Scientist: I have two sequences to work from. The first is the target, a terpene synthase N-terminal domain-containing protein from Triticum: MKTRRDKLKKDVLLLFKTCTNNLDRMTLVDVVQRLGIEHLFEEQTATALTDIHRSEFNSSNLHDVSLRFRLLREHGLWVSPGIHIHI
The second is the starting binder, a nanobody, with residues numbered straight along the chain: DVQLVESGGGLVQPGGSLRLSCAASESTLSSYMMAWYRQGPGEQRELVAVINTDGKALYADSVKGRFTISRDNAKNMVYLLMSNLRPEDTAVYYCNRLLLGPWGQGTQVTVSS

A model of the two together, with the target as the first chain:
Amino acid sequence: MKTRRDKLKKDVLLLFKTCTNNLDRMTLVDVVQRLGIEHLFEEQTATALTDIHRSEFNSSNLHDVSLRFRLLREHGLWVSPGIHIHI
Amino acid sequence: DVQLVESGGGLVQPGGSLRLSCAASESTLSSYMMAWYRQGPGEQRELVAVINTDGKALYADSVKGRFTISRDNAKNMVYLLMSNLRPEDTAVYYCNRLLLGPWGQGTQVTVSS
């Protein structure tokens, strides 16, 4: 049991270190949430979300835009309601 | 849904080399962070190497300096070049988009004298 958690934690920390863009960061934070292990990575998640929040996000992919919005709101980061999405 | 097919495994002597390949038929791999995992006999699956969408790679300590992950976006392929192979590298190797699956059948690598 302890070894399994330690191995998973090591693997996820490596994944966080590999992220160099906000799509990777958003995807990884979403994965950590869906696996139910976000509480083990609070520092990494907070850092990733800060980077996501501060950076300009240019995407025509509605899924990516919606994911960014959800993640930021869920973690108490202010998101402008003036985002325009052409349908 | 993405179907991932691993290939290139085989039997190799200690100190030998192999190149594993990962192909997808339904989506472009270039849009995803990709990873190689391995599962030894009676062991849990473990992360071996990861390459992000910008081409940056990181490795587990156990393989650092011996393995190289790469991608060829034009061919929609991800590779794992394994060098200086050791008996403890014996495992089924899987490629995947992070930890969420779906998992392929994998490709067996056996390092034995």
Where on the target does it sit?

Colleague: On a helical surface lined with leucines, L8, L14, L15 and L35, plus V31, with charged K7, D11 and D24 and polar T18, T20 and N21 around them. In the binder's framework, E46 forms a salt bridge with the target's K7, and L47 packs against D11, L14 and L15. CDR2 supplies mostly hydrogen bonds, while L98, L99 and L100 in CDR3 supply greasy contacts. All of this is computed, not measured: a structure prediction model scores the modelled interface, and each effect on binding is read from that score. Whether any of these designs really binds is unknown.

Scientist: The first candidate carries N52H in CDR2 and L98T in CDR3. What were those residues doing?

Colleague: N52 hydrogen-bonds to T18's backbone and to T20, and L98 packs on L15. Predicted binding is stronger, so both changes carry forward into the parent. H52 now packs on T18 and D24 and hydrogen-bonds to D24, while T98 still rests on L15. A polar ring facing an acid is a plausible gain, but the two changes came together and can't be credited separately.

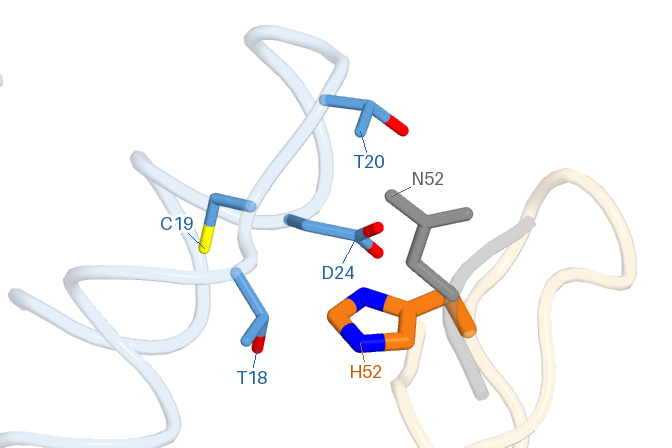
N52H, with the old side chain in gray, the new one in orange and target residues T18, C19, T20 and D24 in blue. In every panel, a dashed line is a polar contact in that particular model; the text counts only contacts that most of the models share.

Scientist: Now Y32V, L58Q and L99I on that parent?

Colleague: Y32 touches T27 and H63 and hydrogen-bonds to H63, L58 packs on T18, and L99 packs on L8. Together the changes are predicted to be strongly deleterious, and the parent stays. The model no longer places the binder with confidence, so there are no new contacts to read. Valine can't make tyrosine's side-chain hydrogen bond, which may contribute.

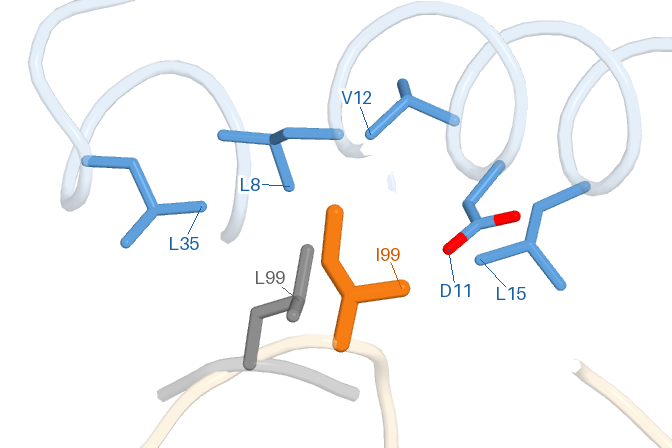
L99I beside target residues L8, D11, V12, L15 and L35.

Scientist: What about S31G in CDR1 with G101D in CDR3?

Colleague: S31 hydrogen-bonds to D64, and G101 has no steady contact with the target. The predicted effect is heavily negative, so neither change is kept. The modelled pose is again uncertain. Glycine has no side chain to hold D64, but the pair doesn't show which change matters.

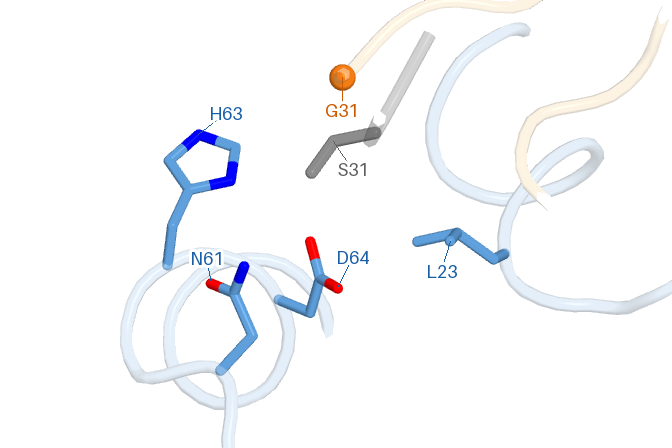
S31G beside target residues L23, N61, H63 and D64.

Scientist: And S31G with L58N instead?

Colleague: Here the bond from S31 to D64 and the packing of L58 on T18 are at stake. Predicted affinity decreases sharply, and the parent is unchanged. With no dependable placement of this candidate, the contacts can't say whether the glycine, the asparagine or the pairing is at fault.

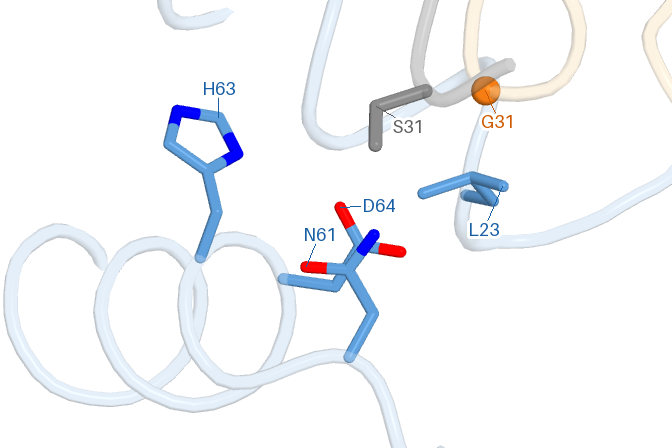
S31G in the second candidate to carry it, with target residues L23, N61, H63 and D64.

Scientist: Next, M33K and D54S. M33 is in CDR1, D54 in CDR2.

Colleague: M33 packs on D24 and L28. D54 hydrogen-bonds to T20, though its negative charge sits close to D24's. Even so, the pair is predicted to be highly deleterious and is dropped. The model loses its grip on the pose. Lysine could in principle attract D24, but it puts a charge where a greasy side chain met L28, a likely cost.

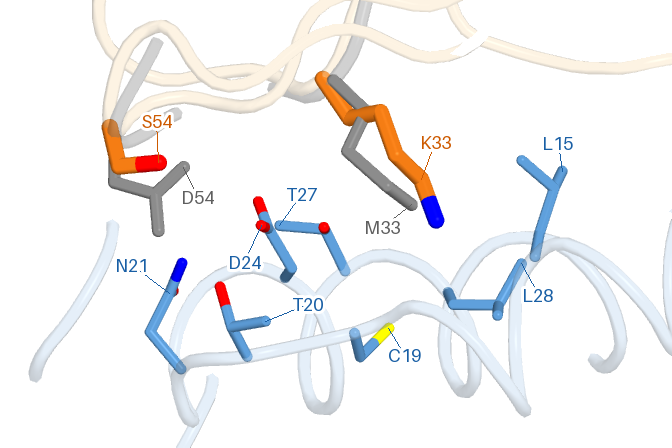
M33K and D54S laid onto the parent's pose, near target residues C19, T20, D24 and L28.

Scientist: Then T53S, D54E and L100F?

Colleague: T53 hydrogen-bonds to N21 and D24 and packs on L23, D54 bonds to T20, and L100 packs on V31 and R34. Predicted binding is far weaker, and the parent holds. No trustworthy arrangement emerges. Glutamate keeps the charge but is longer, and phenylalanine is bulkier than leucine, so a poorer fit is possible at either place.

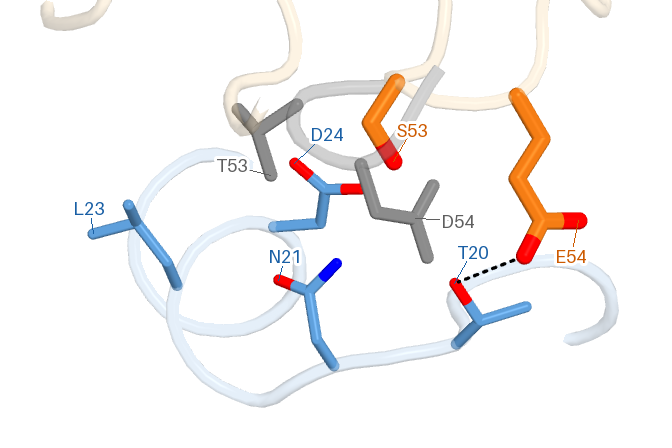
T53S and D54E beside target residues T20, N21, L23 and D24.

Scientist: How about V50P, K56M and T98V?

Colleague: V50 and T98 both pack on L15, and K56 packs on T20. The predicted effect is strongly negative, so all three are set aside. The binder's placement becomes unreliable. Proline restricts the backbone, which may disturb CDR2, though the other two changes aren't cleared.

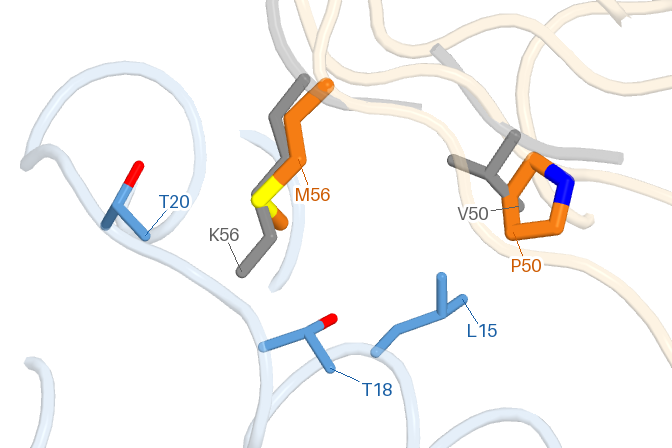
V50P and K56M beside target residues L15, T18 and T20.

Scientist: S31N with T98G?

Colleague: S31 holds D64 by a hydrogen bond, and T98 lies against L15. This candidate falls far below the parent in predicted affinity and goes no further. Its pose can't be read with confidence. Glycine leaves no side chain at 98 to cover L15, one possible reason.

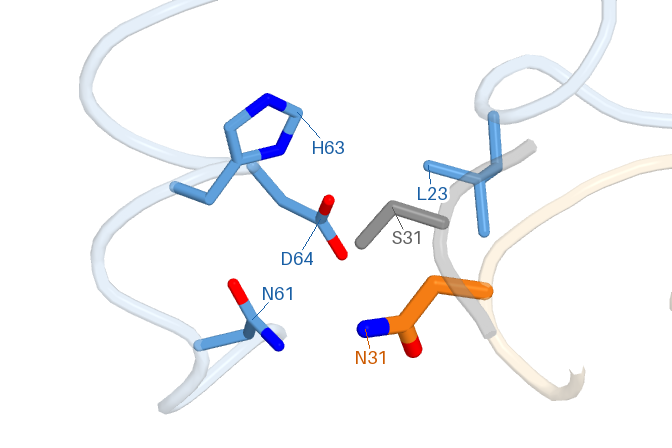
S31N beside target residues L23, N61, H63 and D64.

Scientist: The next one has three changes: Y32H, M33F and H52K.

Colleague: Those residues cover a lot: Y32 meets T27 and H63, M33 packs on D24 and L28, and H52 packs on T18 and D24 and hydrogen-bonds to D24. The set is predicted to be severely deleterious, leaving the parent as it was. Again the model settles on no clear placement. Lysine's opposite charge to D24 evidently isn't enough to carry this combination.

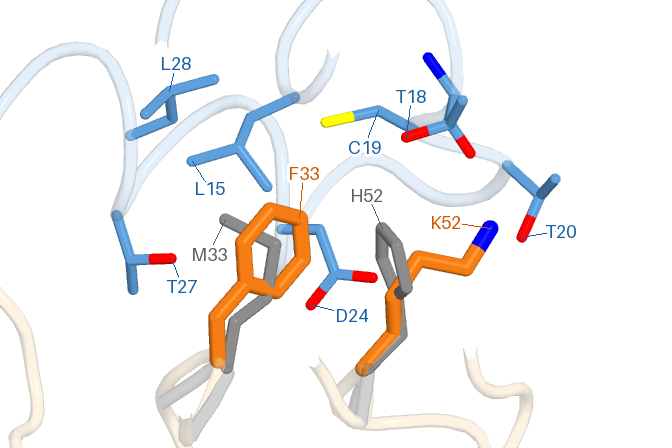
H52K and M33F laid onto the parent's pose, near target residues T18, D24 and L28.

Scientist: S31N, Y32F and D54G?

Colleague: Three hydrogen bonds are in play: S31 to D64, Y32 to H63 and D54 to T20. Predicted binding is much weaker, and the changes are discarded. The pose is too uncertain to list contacts. Neither phenylalanine nor glycine has a side chain that can hydrogen-bond, so losing polar contacts is a reasonable suspicion.

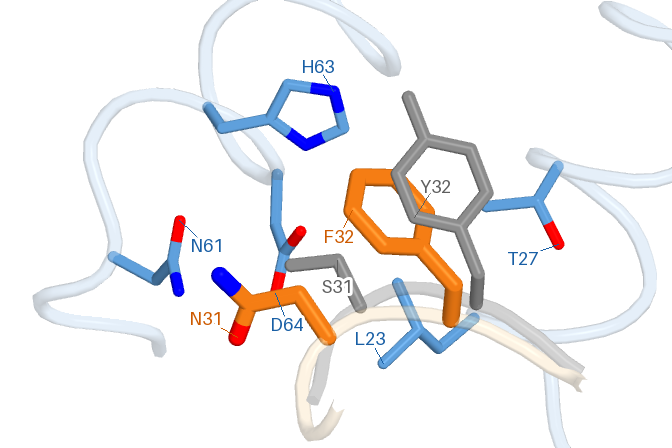
S31N and Y32F laid onto the parent's pose, near target residues T27, N61, H63 and D64.

Scientist: Suppose both neighbors in CDR2 become tyrosine, H52Y and T53Y.

Colleague: H52 packs on T18 and bonds to D24, and T53 bonds to N21 and D24. The double change has a large negative predicted effect, so the parent remains. No firm pose survives. Two bulky rings side by side may be more than this spot accommodates.

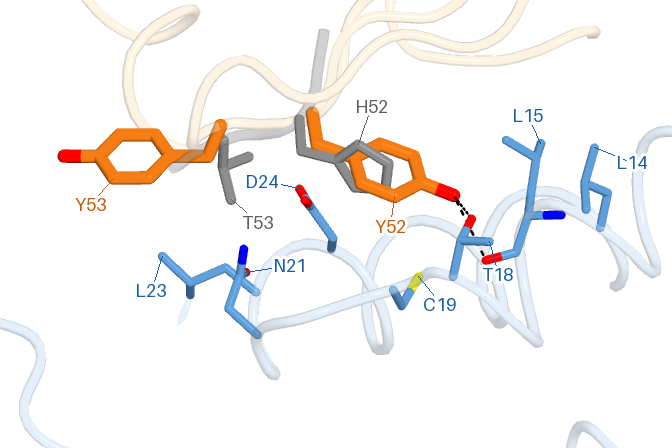
H52Y and T53Y beside target residues T18, N21, L23 and D24.

Scientist: And S31D with Y32S?

Colleague: S31 bonds to D64, while Y32 packs on T27 and H63 and bonds to H63. Predicted affinity decreases greatly, and neither change is adopted. The candidate has no dependable placement. Aspartate at 31 would put a negative charge near D64, also negative, and serine gives up the aromatic ring.

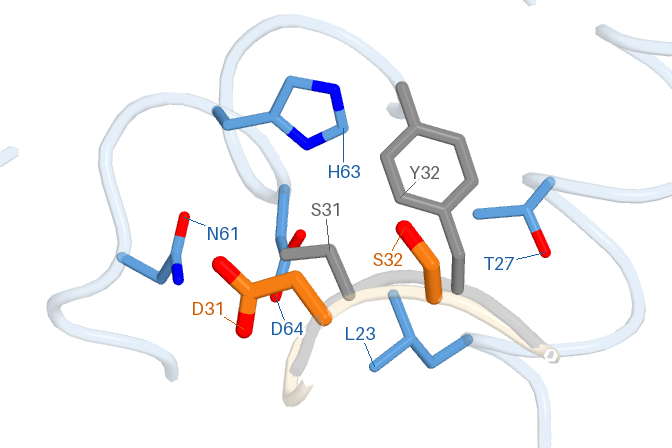
S31D and Y32S laid onto the parent's pose, near target residues T27, H63 and D64.

Scientist: S31G and L58N come up again, now with H52N, which restores the original N52.

Colleague: S31 still bonds to D64, H52 engages T18 and D24, and L58 packs on T18. This time predicted binding is stronger than the parent's, and all three changes carry forward. The pose shifts: N52 regains its bonds to T18's backbone and to T20, N58 packs on L14 and hydrogen-bonds to T18, and G31 makes only slight contact with L23. The earlier candidate with S31G and L58N differs only in keeping H52, so in this company asparagine at 52 makes the difference.

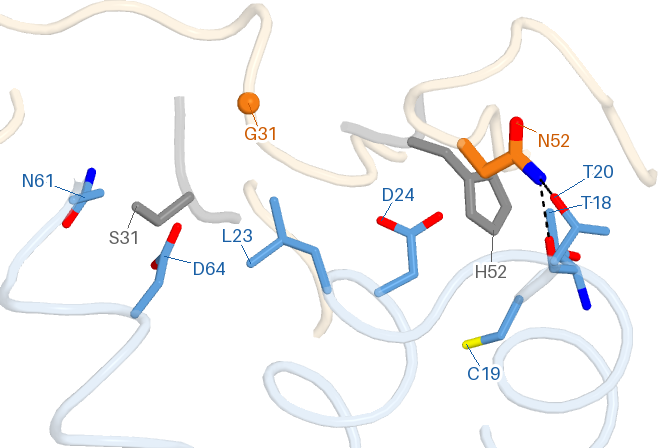
H52N and S31G beside target residues T18, T20, D24 and D64.

Scientist: From this new parent, N58G and L100P?

Colleague: N58 packs on L14 and bonds to T18, and L100 packs on V31, R34 and L35. The pair is predicted to be deleterious, though less drastically than many before it, and the parent stands. G58 has only faint contact with L14 and T18, and P100 only with L35. Lost side-chain contact at both places probably explains it.

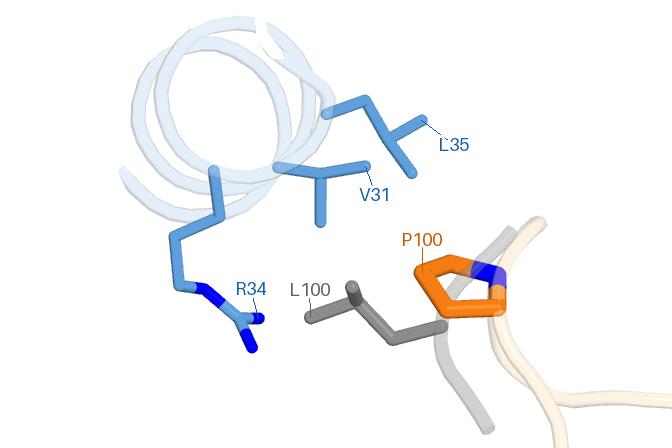
L100P beside target residues V31, R34 and L35.

Scientist: N52Q, T98Y and L99R?

Colleague: N52 bonds to T18's backbone and to T20, T98 now packs on V31, and L99 packs on L15 and L35. Predicted affinity drops steeply, so the parent keeps its own residues. The pose is not reliable. Arginine brings a charge to a leucine-lined spot, a likely problem, though not an isolated one.

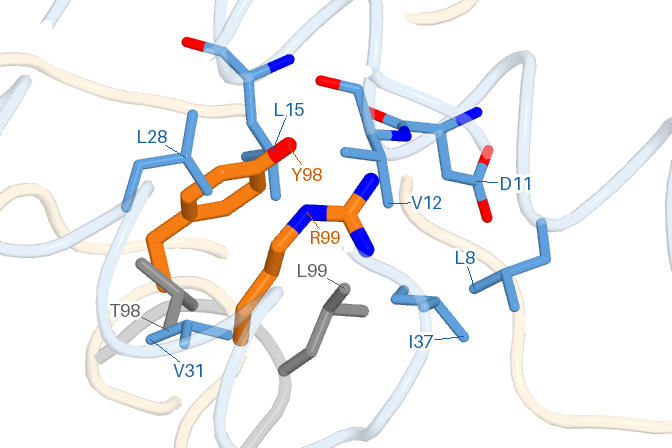
L99R and T98Y laid onto the parent's pose, near target residues L8, L15 and V31.

Scientist: What of G55S and G101D? Do those glycines touch anything?

Colleague: Neither has a steady contact with the target. The changes are nonetheless predicted to be beneficial, and both join the parent. S55 and D101 don't touch the target either. What changes is nearby: N52 now packs on and hydrogen-bonds to D24, and T53's backbone bonds to D24 too. The contacts don't show how the two changes bring that about.

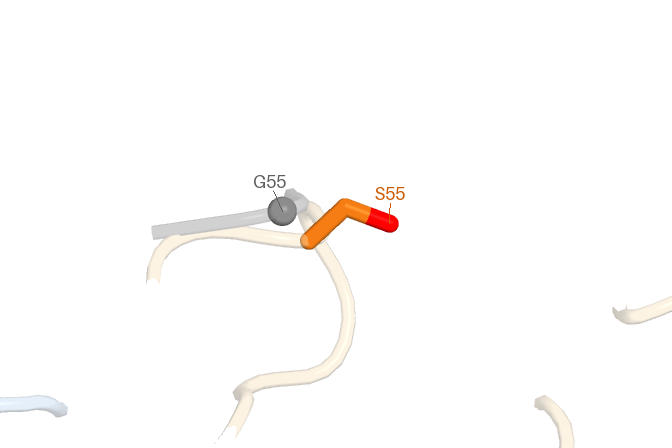
G55S, with no target residue close enough to be drawn.

Scientist: Now N58L, which puts the original leucine back, with T98L, which does the same.

Colleague: N58 packs on L14 and T18 and hydrogen-bonds to T18, and T98 packs on V31. The predicted effect is strongly negative, and the parent is kept. L58 packs on L14, K17 and T18, and L98 moves to L15, but N52 loses D24 and M33 loses L15. Extra greasy contact seems not to repay the lost polar ones.

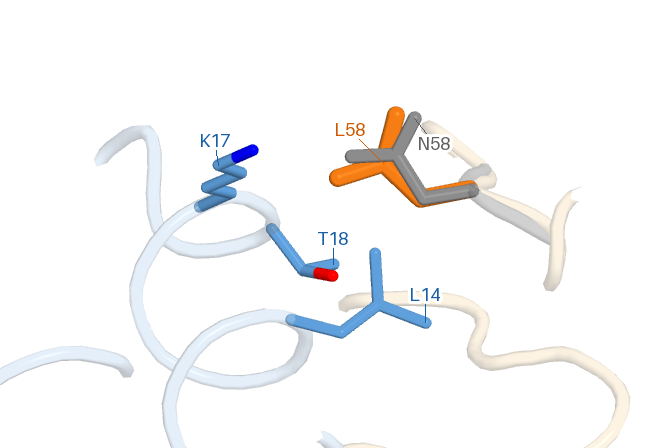
N58L beside target residues L14, K17 and T18.

Scientist: V50Y with D54G?

Colleague: V50 packs on L15 and T18, and D54 hydrogen-bonds to T20 and N21. Predicted binding is far weaker, so the parent stays. The model can't place this candidate securely. Tyrosine is much larger than valine, and glycine can't make D54's side-chain bonds; either could hurt.

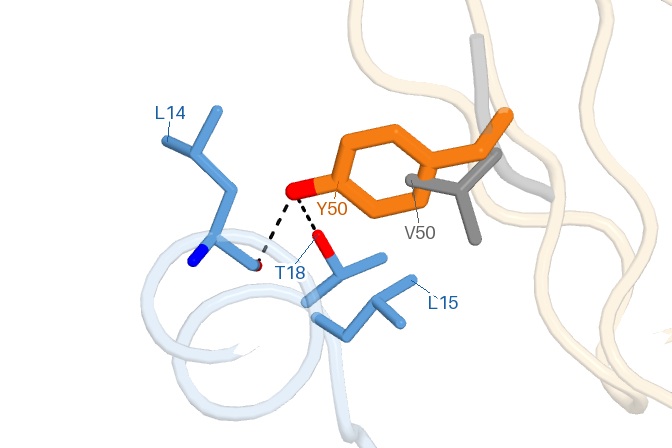
V50Y beside target residues L14, L15 and T18.

Scientist: Last, N52S and T53Y.

Colleague: N52 bonds to T18's backbone, T20 and D24, and T53 bonds to N21 and D24. The pair is predicted to be neutral, and the parent is left as it is. S52 keeps T20, Y53 just grazes N21, and K56 gains a bond to K17's backbone. New contacts may offset the lost ones.

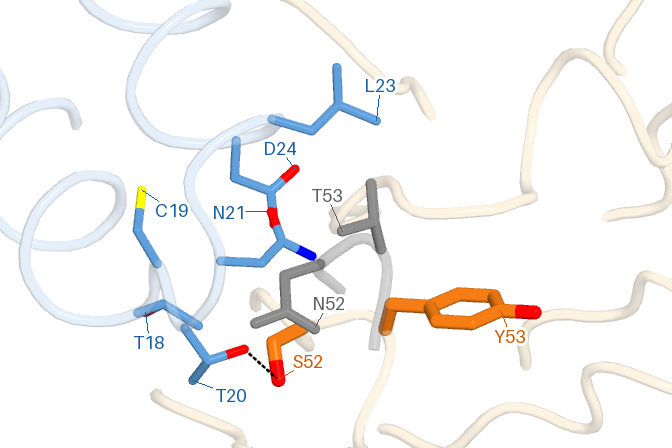
N52S and T53Y beside target residues T18, T20, N21 and D24.

Scientist: So which design finishes on top?

Colleague: The parent that took in G55S and G101D. Against the start it carries S31G, G55S, L58N, L98T and G101D, with N52 back in place. Its predicted binding is far stronger than the start's, on a moderately confident modelled interface: DVQLVESGGGLVQPGGSLRLSCAASESTLSGYMMAWYRQGPGEQRELVAVINTDSKANYADSVKGRFTISRDNAKNMVYLLMSNLRPEDTAVYYCNRTLLDPWGQGTQVTVSS

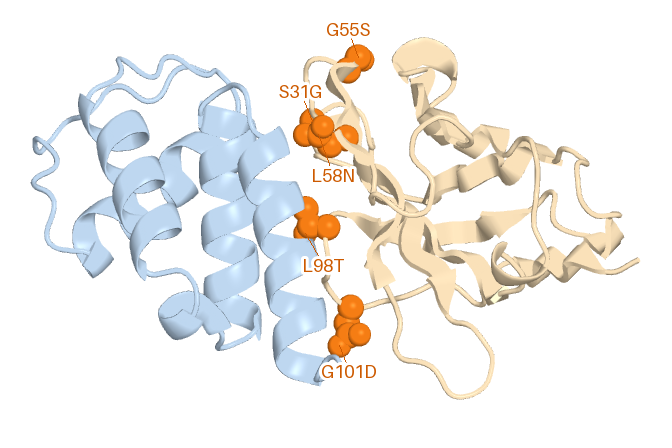
The whole final complex, with the target in pale blue, the binder in pale orange and the side chains that differ from the start as orange spheres.

Scientist: What does this target want from a binder, then?

Colleague: The predictions favor greasy side chains over the leucine-lined helices: M33, L47 and V50 around L15, with L99 and L100 reaching L15, V31, R34 and L35. Every replacement tried at 33, 50, 99 or 100 sits in a losing candidate, always with other changes, so charge, proline or added bulk there is a risk rather than a proven fault. E46 opposite K7 was never varied, but its opposite charge makes sense to keep.

Around T18, T20, N21 and D24, the predictions favor compact polar groups: N52, T53, D54 and N58. Position 52 has the clearest evidence, since asparagine rescues the S31G and L58N pair where histidine fails. Serine there, alongside T53Y, is neutral, while lysine, tyrosine and glutamine all appear in losing sets. No replacement for D54 appears in a winning one. At 58, asparagine works with N52 but not with H52, and at 98 threonine is the residue to keep.

Glycine at 31 is accepted only in the right company, and aspartate there, near D64, is best avoided. S55 and D101 are worth keeping as a pair, for reasons the contacts leave open.